The binder covered a largely looped surface, with a short helical stretch and the edge of a strand, on the 4-fold beta flower domain-containing protein from Anaerovorax sp. IOR16. All structures and binding effects described here came from computation, not experiment.

Target sequence: MTKLWTWSGKFFGYRDGDNLWTYTGNHIGKLKGDIVFDKTGMYIGEIKSEKRLIFHMSHINRTLSPFSPHPRRATISRYSDYPGYAMYAGYKDFDYKKYLE

The starting binder was a 124-residue nanobody, numbered sequentially: QVQLVESGGGLVQTGDSLRLSCAASGRTFSTYAMGWFRQAPGKERELVAAINSNGRLTYYADFAKGRFTISRDNAKNMLYLRMSSLKPEDTAVYYCAALDPTTKSDGGTGFTYWGQGTQVTVSS

The two are predicted to dock like this:
């Protein structure tokens, strides 16, 4: 289980195998390598710098087979936020608000 | 290759709505992810919204969320931006752009085909 923060430093949740979970226990993504897809199979972001979620604009057309989310898990403790990283050209922060709260 | 022509810009008042259109010509519009960008005088060009090739995934800049809607009609080779609740800060030249999937990953946004732009001016 690998804890994940957004590029801007918000604690988001964790990777467990090939599955992305929010800290509130929602299964919101499947990973192929470091690339994250939502349940409809659409690219929603990727892991960069080991523990940071980011959105790469040039990858917006990538797809995977759709999947059915696993049942909700128990909420885990929210970890402290990190400082944000400087943004690269061609990237945007992961849209975490869509999946939290 | 794809050629892009924007239309629908103009002078409007604060609070107005405006719909921008982008007509695409050339082959394979339906294979491109598309975006709207804007550039105000003296500022860098910035992404407004993007949409994937089949229209199922959209992305919005924070300033656009809740006010702007990107859409596409692949049968008509059209990209749209509906803008509502316009503010003077939205004054800019708006550009339609197509994502080249072979983009060199080390720079840029991957959008390499661009229209000439359409001016939007929002008066107070």
């Amino acid at each position: 289980m690998t804890k994940l923060w957004t590029w801007s430093g918000k604690f988001f949740g964790y990777r467990d195998g090939d599955n992305l979970w929010t800290y509130t226990g929602n299964h919101i993504g499947k990973l192929k390598g470091d690339i994250v897809f939502d349940k409809t199979g659409m690219y929603i972001g990727e892991i960069k710098s080991e523990k940071r979620l980011i959105f790469h604009m040039s990858h917006i057309n990538r797809t995977l087979s759709p999947f059915s989310p696993h049942p909700r898990r128990a909420t885990i403790s929210r970890y402290s936020d990190y400082p944000g990283y400087a943004m690269y050209a061609g990237y945007k922060d992961f849209d975490y608000k869509k999946y939290l709260e | 290759q794809v050629q892009l022509v924007e239309s629908g810009g103009g002078l409007v008042q604060t609070g107005d709505s405006l719909r921008l259109s982008c007509a695409a010509s050339g082959r394979t519009f339906s294979t491109y992810a598309m975006g709207w960008f804007r550039q105000a005088p003296g500022k860098e060009r910035e992404l407004v919204a993007a949409i994937n090739s089949n229209g199922r995934l959209t992305y919005y800049a924070d300033f656009a969320k809740g006010r702007f809607t990107i859409s596409r009609d692949n049968a008509k080779n059209m990209l749209y931006l509906r803008m509502s609740s316009l503010k003077p800060e939205d004054t800019a030249v708006y550009y339609c752009a197509a994502l080249d999937p072979t983009t060199k990953s080390d720079g840029g946004t991957g959008f390499t085909y661009w229209g000439q732009g359409t001016q939007v001016t929002v008066s107070s």

Its CDR2 met target M42, F55, I60, N61 and K92, and CDR1 hydrogen-bonded to N61. CDR3 rested against the target's helical M57 and S58. In the framework, L47 lay against target M57 and K92, and K65 formed a salt bridge with target D95. Each round altered the best design so far, the incumbent.

After Y59V in CDR2, the predicted affinity was higher. The tyrosine had lain against target F55 and K92; valine kept both and added M57, a plausible fit for a compact hydrophobic side chain. Although binder L47 lost target K92 and the K65 salt bridge opened, this variant became the incumbent.

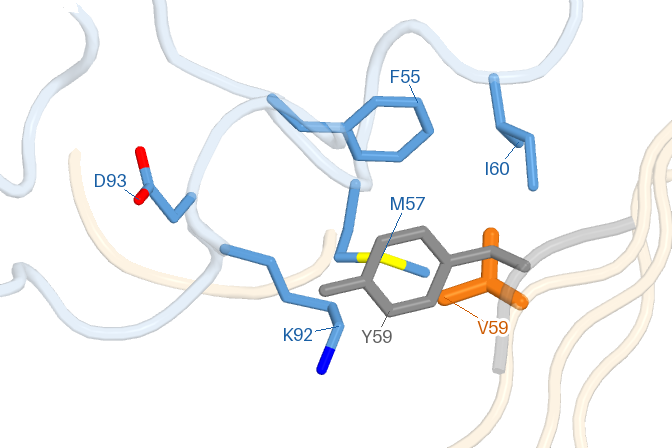
Y59V is shown near target F55, M57 and K92, with the old side chain gray, the new one orange and target residues blue. These views use one predicted model apiece and draw its polar contacts as dashes; the text goes by what most predictions agree on, which may be fewer bonds.

S53L/L57Y, placed in the incumbent's CDR2, shifted predicted binding sharply for the worse. S53 had made two hydrogen bonds to target N61, one involving backbone, and L57 had touched target I60. The variant could not be placed reliably. Leucine lacks serine's hydroxyl, a possible cause, but this round could not separate the changes.

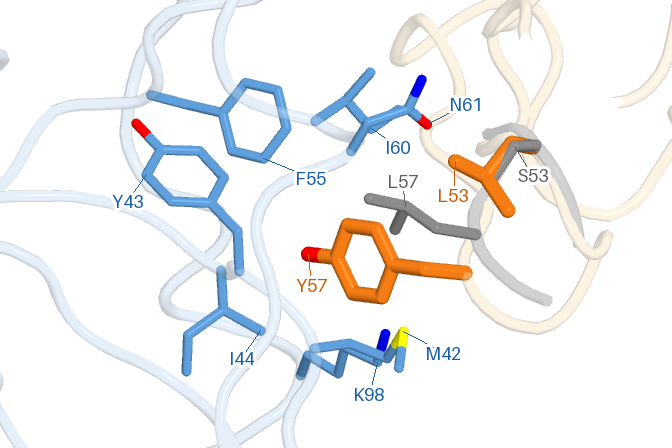
S53L/L57Y is shown with target residues including F55, I60 and N61.

The binder with V59Y/G108D was a weaker predicted hit than the incumbent. The restored tyrosine gave up target M57, kept F55 and K92, and hydrogen-bonded to the D93 backbone. In CDR3, G108 had grazed target A89 and G90, whereas aspartate found no lasting partner. Either change could have been responsible.

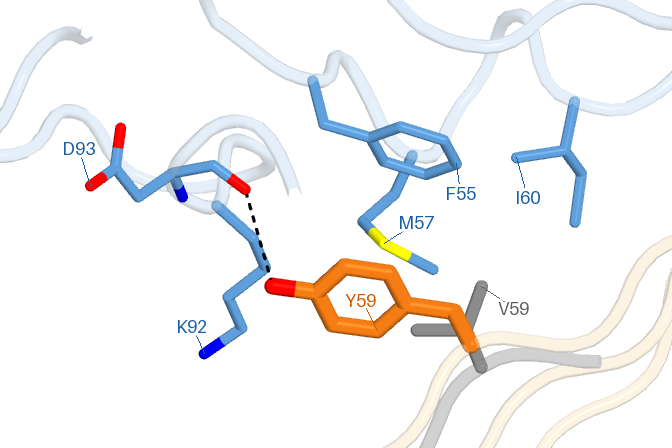
V59Y is shown beside target F55, M57, K92 and D93.

When G107H was introduced into CDR3, predicted binding was essentially unchanged. Glycine had only brushed target A89 and histidine made no persistent contact, so there was apparently little to lose. The incumbent stayed.

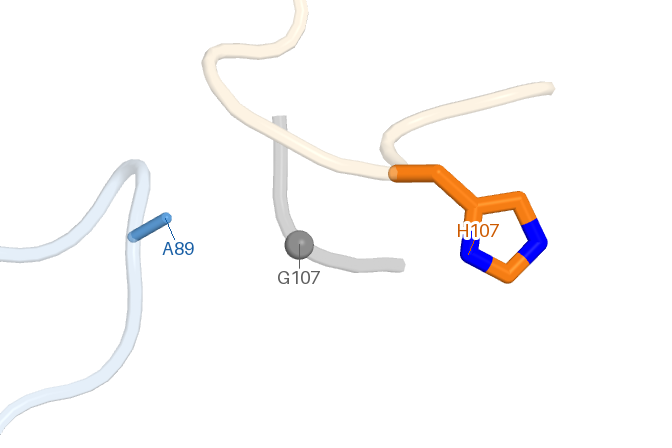
G107H is shown near target A89.

The L57Y/T58M variant seemed, in the model, to bind more strongly than the incumbent, and replaced it. Where leucine had reached only target I60, tyrosine spanned M42, I44, F55 and I60, a hydrophobic patch well suited to a broad ring. Binder K65 regained its salt bridge, and T109 met target M57. Neither residue at binder position 58 held a contact, so tyrosine was the likelier contributor, though it was not tested alone.

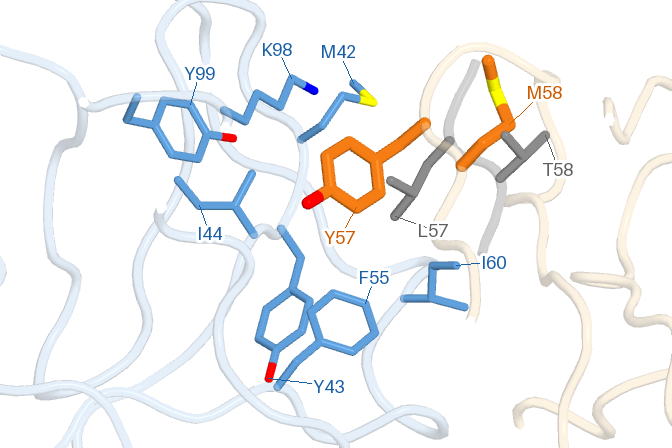
L57Y/T58M is shown with target M42, I44, F55 and I60.

After S53W, the predicted affinity was far lower. Serine's hydrogen bonds to target N61 gave way to a complex that could not be modelled with confidence. This single change suggested that the site had no room for a bulky ring, needed the hydroxyl, or both.

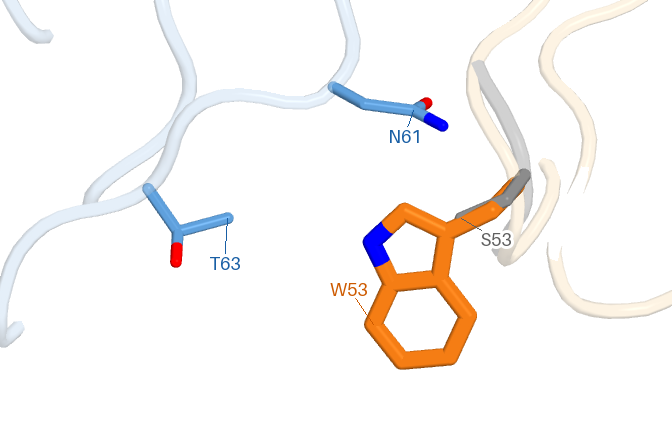
S53W is shown beside target N61 and T63.

Y57G/G108F shifted modelled binding unfavorably. Glycine at 57 left the hydrophobic patch mostly uncovered, only skimming target M42 and I60. F108 settled against target G90 and binder N52 gained N61, but these additions probably could not replace the lost ring.

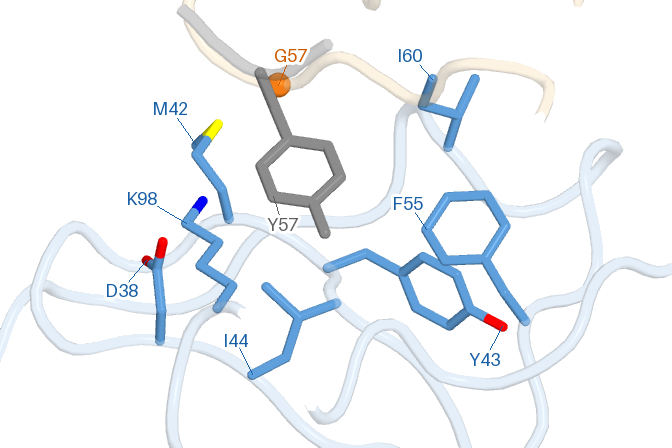
Y57G is shown against target M42, I44, F55 and I60.

With L99Y in CDR3, the binder was a weaker predicted hit. Tyrosine kept leucine's contact with target S58 and added H59, but the binder shifted. Its F37 reached target G90, V59 reached M57, and Y57 hydrogen-bonded to the Y43 backbone. Meanwhile Y57 left I44 and F55, and the K65 salt bridge broke. The larger residue appeared to lever the binder away from better contacts.

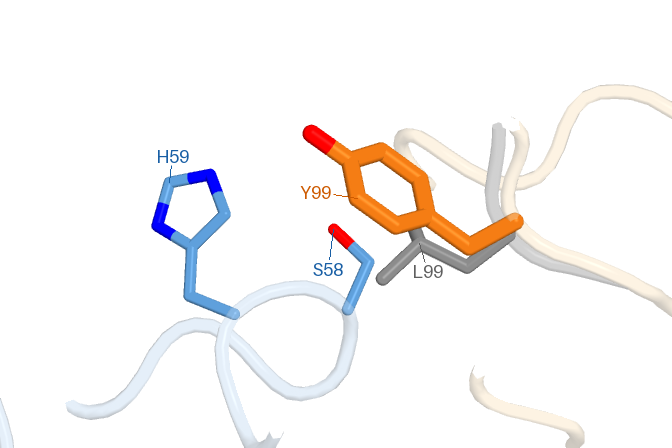
L99Y is shown near target S58 and H59, with the old binder laid onto the new pose.

When N52D/L99W was introduced, predicted binding was greatly weakened. N52 had rested against target I60 and L99 against S58, and no dependable arrangement emerged without them. A charge beside isoleucine or further bulk at 99 could each explain it.

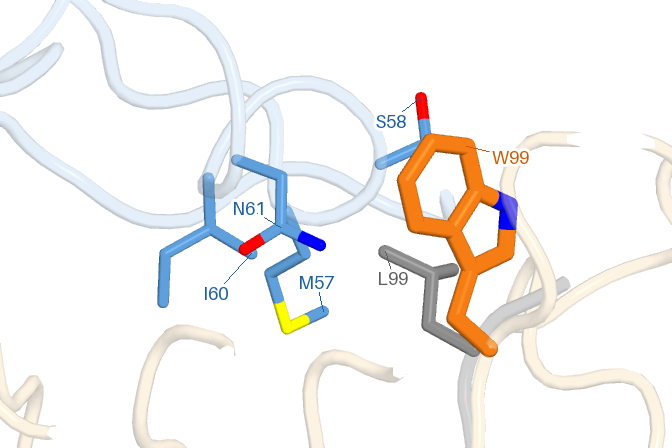
L99W is shown near target M57, S58 and I60, with the variant laid onto the earlier pose.

The N54D/Y57D variant was predicted to bind much less strongly than the incumbent, with no trustworthy placement. N54 had lightly touched target M42, and Y57 had covered the hydrophobic patch. Carboxylates are costly to bury, and target D38 nearby may have repelled them.

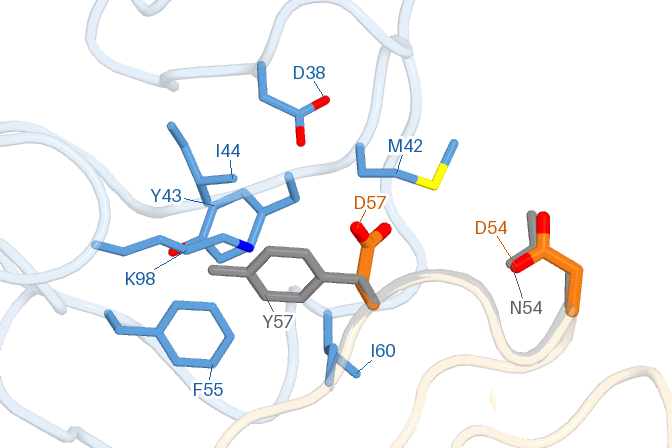
N54D/Y57D is shown near target D38, M42, F55 and I60, with the variant laid onto the earlier pose.

After V59Y, this time alone, the predicted affinity was much higher, and the change was kept. Valine in this incumbent had touched only target F55. Tyrosine lay along F55, K92 and D95 and hydrogen-bonded to the D93 backbone, using both ring and hydroxyl. Since valine had won in the first round, the preference seemed to depend on context, perhaps on the neighboring Y57 and M58.

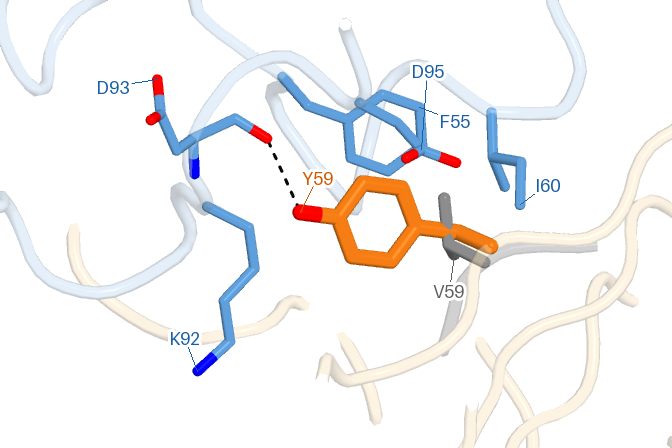
V59Y is shown with target F55, K92, D93 and D95.

S53L/T109S, placed in the new incumbent, shifted computed binding very unfavorably. L53 kept the backbone hydrogen bond to target N61 but traded the other for simple packing. In CDR3, threonine had pressed against target M57, while serine only grazed M57 and G90. The lost hydrogen bond was a suspect, although both sites had loosened.

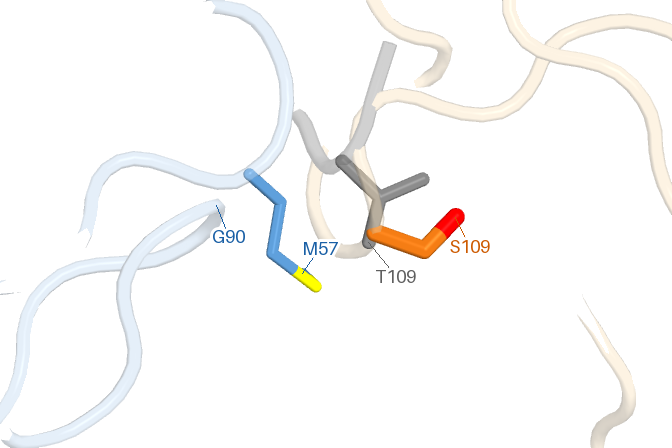
T109S is shown near target M57 and G90.

The binder with A33N in CDR1 was a far weaker predicted hit. Alanine had sat at the fringe of target I60 and N61, and with asparagine the binding mode became uncertain. That light contact may have concealed a space too tight for a larger, polar group.

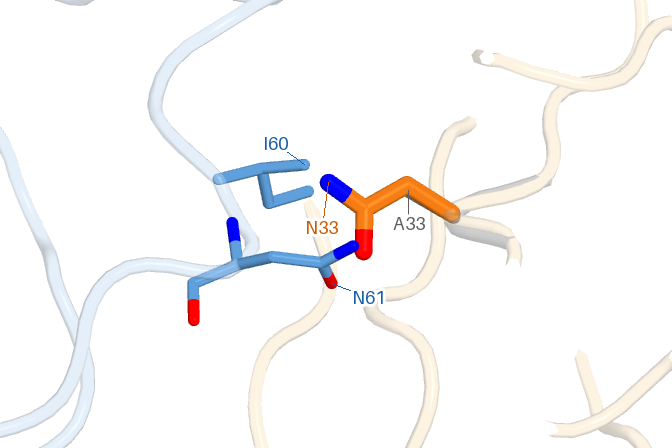
A33N is shown beside target I60 and N61, with the variant laid onto the earlier pose.

When S53L/T102S was introduced, modelled binding was weakened. Leucine again lay against target N61 with only the backbone hydrogen bond remaining. Binder position 102 had no stable contact before or after, which pointed toward S53L, as did the poorer showing of every variant that carried it.

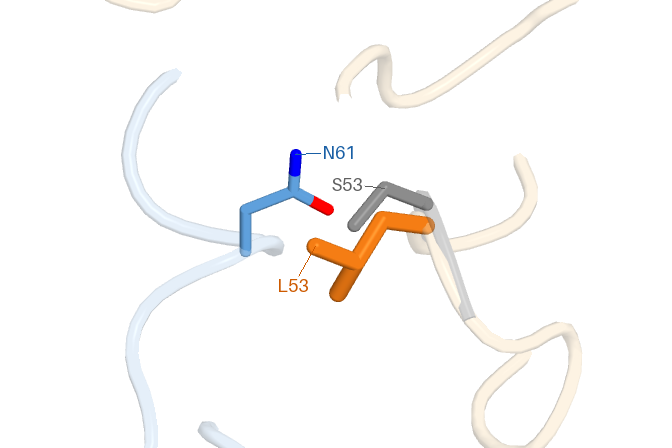
S53L is shown beside target N61.

The G107D/T109S variant seemed to bind more strongly in the prediction, and became the incumbent. G107 had by then no regular contact, and aspartate brushed target A89 and G90. S109 exchanged threonine's firmer hold on target M57 for light touches on M57, S58 and G90, while binder F111 regained M57. The smaller serine may have made room for F111, but these contacts did not clearly explain the gain or assign it to either change.

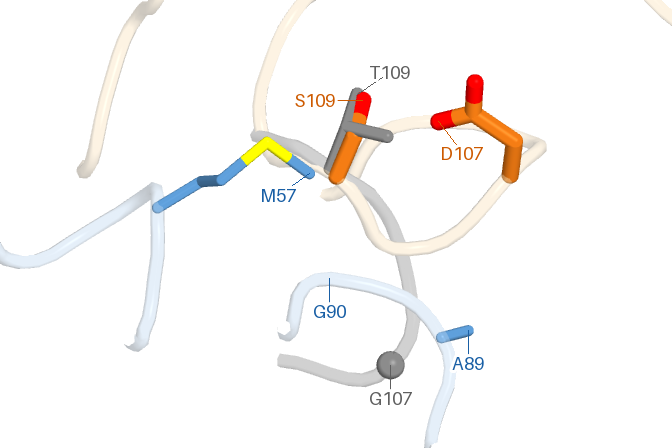
G107D/T109S is shown with target M57, A89 and G90.

After R56I in CDR2, the predicted affinity was about the same, and arginine stayed. Both side chains lay against target M42, suggesting that this contact relied on nonpolar carbon more than on charge.

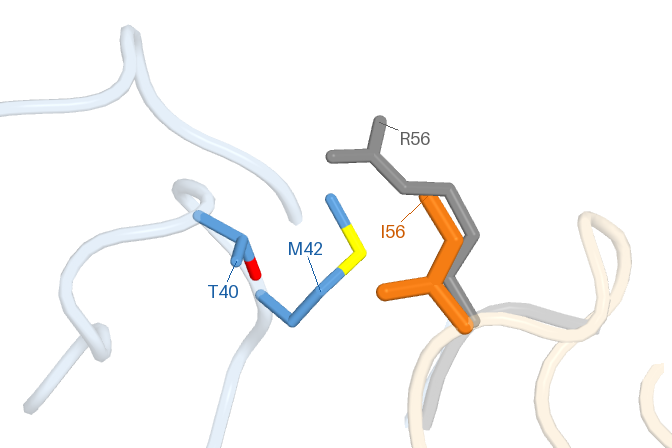
R56I is shown beside target T40 and M42.

Y57I/S109F shifted predicted binding heavily in the unfavorable direction. Isoleucine held none of tyrosine's contacts with the hydrophobic patch, and F109 touched target M57, S58 and G90 as faintly as serine had. The binder moved: A33 gained target I60, N54 gained M42 and R56 formed a salt bridge with D38, while L47 lost K92, N52 lost I60 and Y59 lost F55. Removing the ring was a likely cause, though bulk at 109 may have contributed.

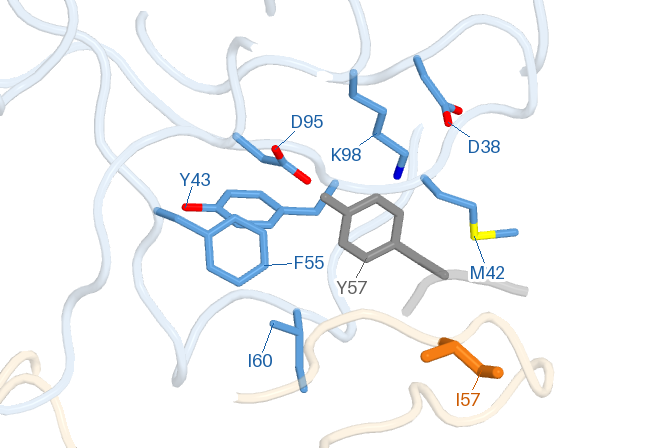
Y57I is shown with target M42, F55 and I60.

The best design overall carried L57Y/T58M/G107D/T109S, with position 59 back at its original tyrosine. It had a confidently modelled interface and was predicted to bind far better than the start.

Final sequence: QVQLVESGGGLVQTGDSLRLSCAASGRTFSTYAMGWFRQAPGKERELVAAINSNGRYMYYADFAKGRFTISRDNAKNMLYLRMSSLKPEDTAVYYCAALDPTTKSDDGSGFTYWGQGTQVTVSS

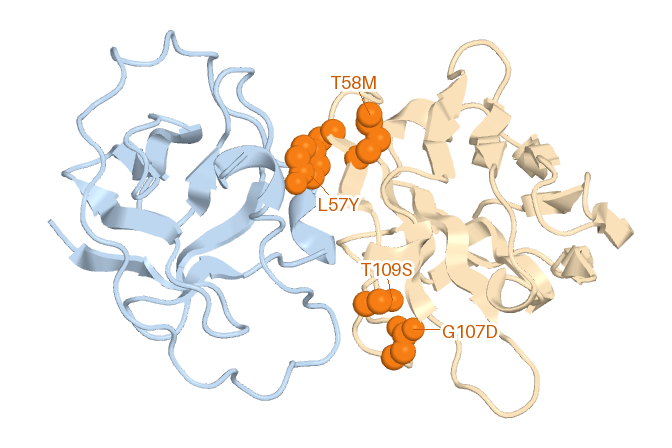
The final complex is shown with the target pale blue, the binder pale orange and the side chains that differ from the start as orange spheres.

The predictions favored an interface carried by CDR2: tyrosine at 57 across target M42, I44, F55 and I60 and, in that setting, tyrosine at 59 along F55, K92 and D95, bonded to the D93 backbone. They favored a small hydrogen-bonding serine at 53 facing target N61, alanine at 33 and the moderate bulk of leucine at 99 against target S58. Binder L47 and F111 against target M57, N52 against I60, and the K65 salt bridge to D95 completed the interface. Positions 56 and 107 tolerated some variety, and D107 with S109 was favored as a pair. The predictions argued against larger side chains at 33, 53 and 99, against giving up the ring at 57 and, less certainly because those changes came in pairs, against acidic CDR2 residues facing the hydrophobic patch.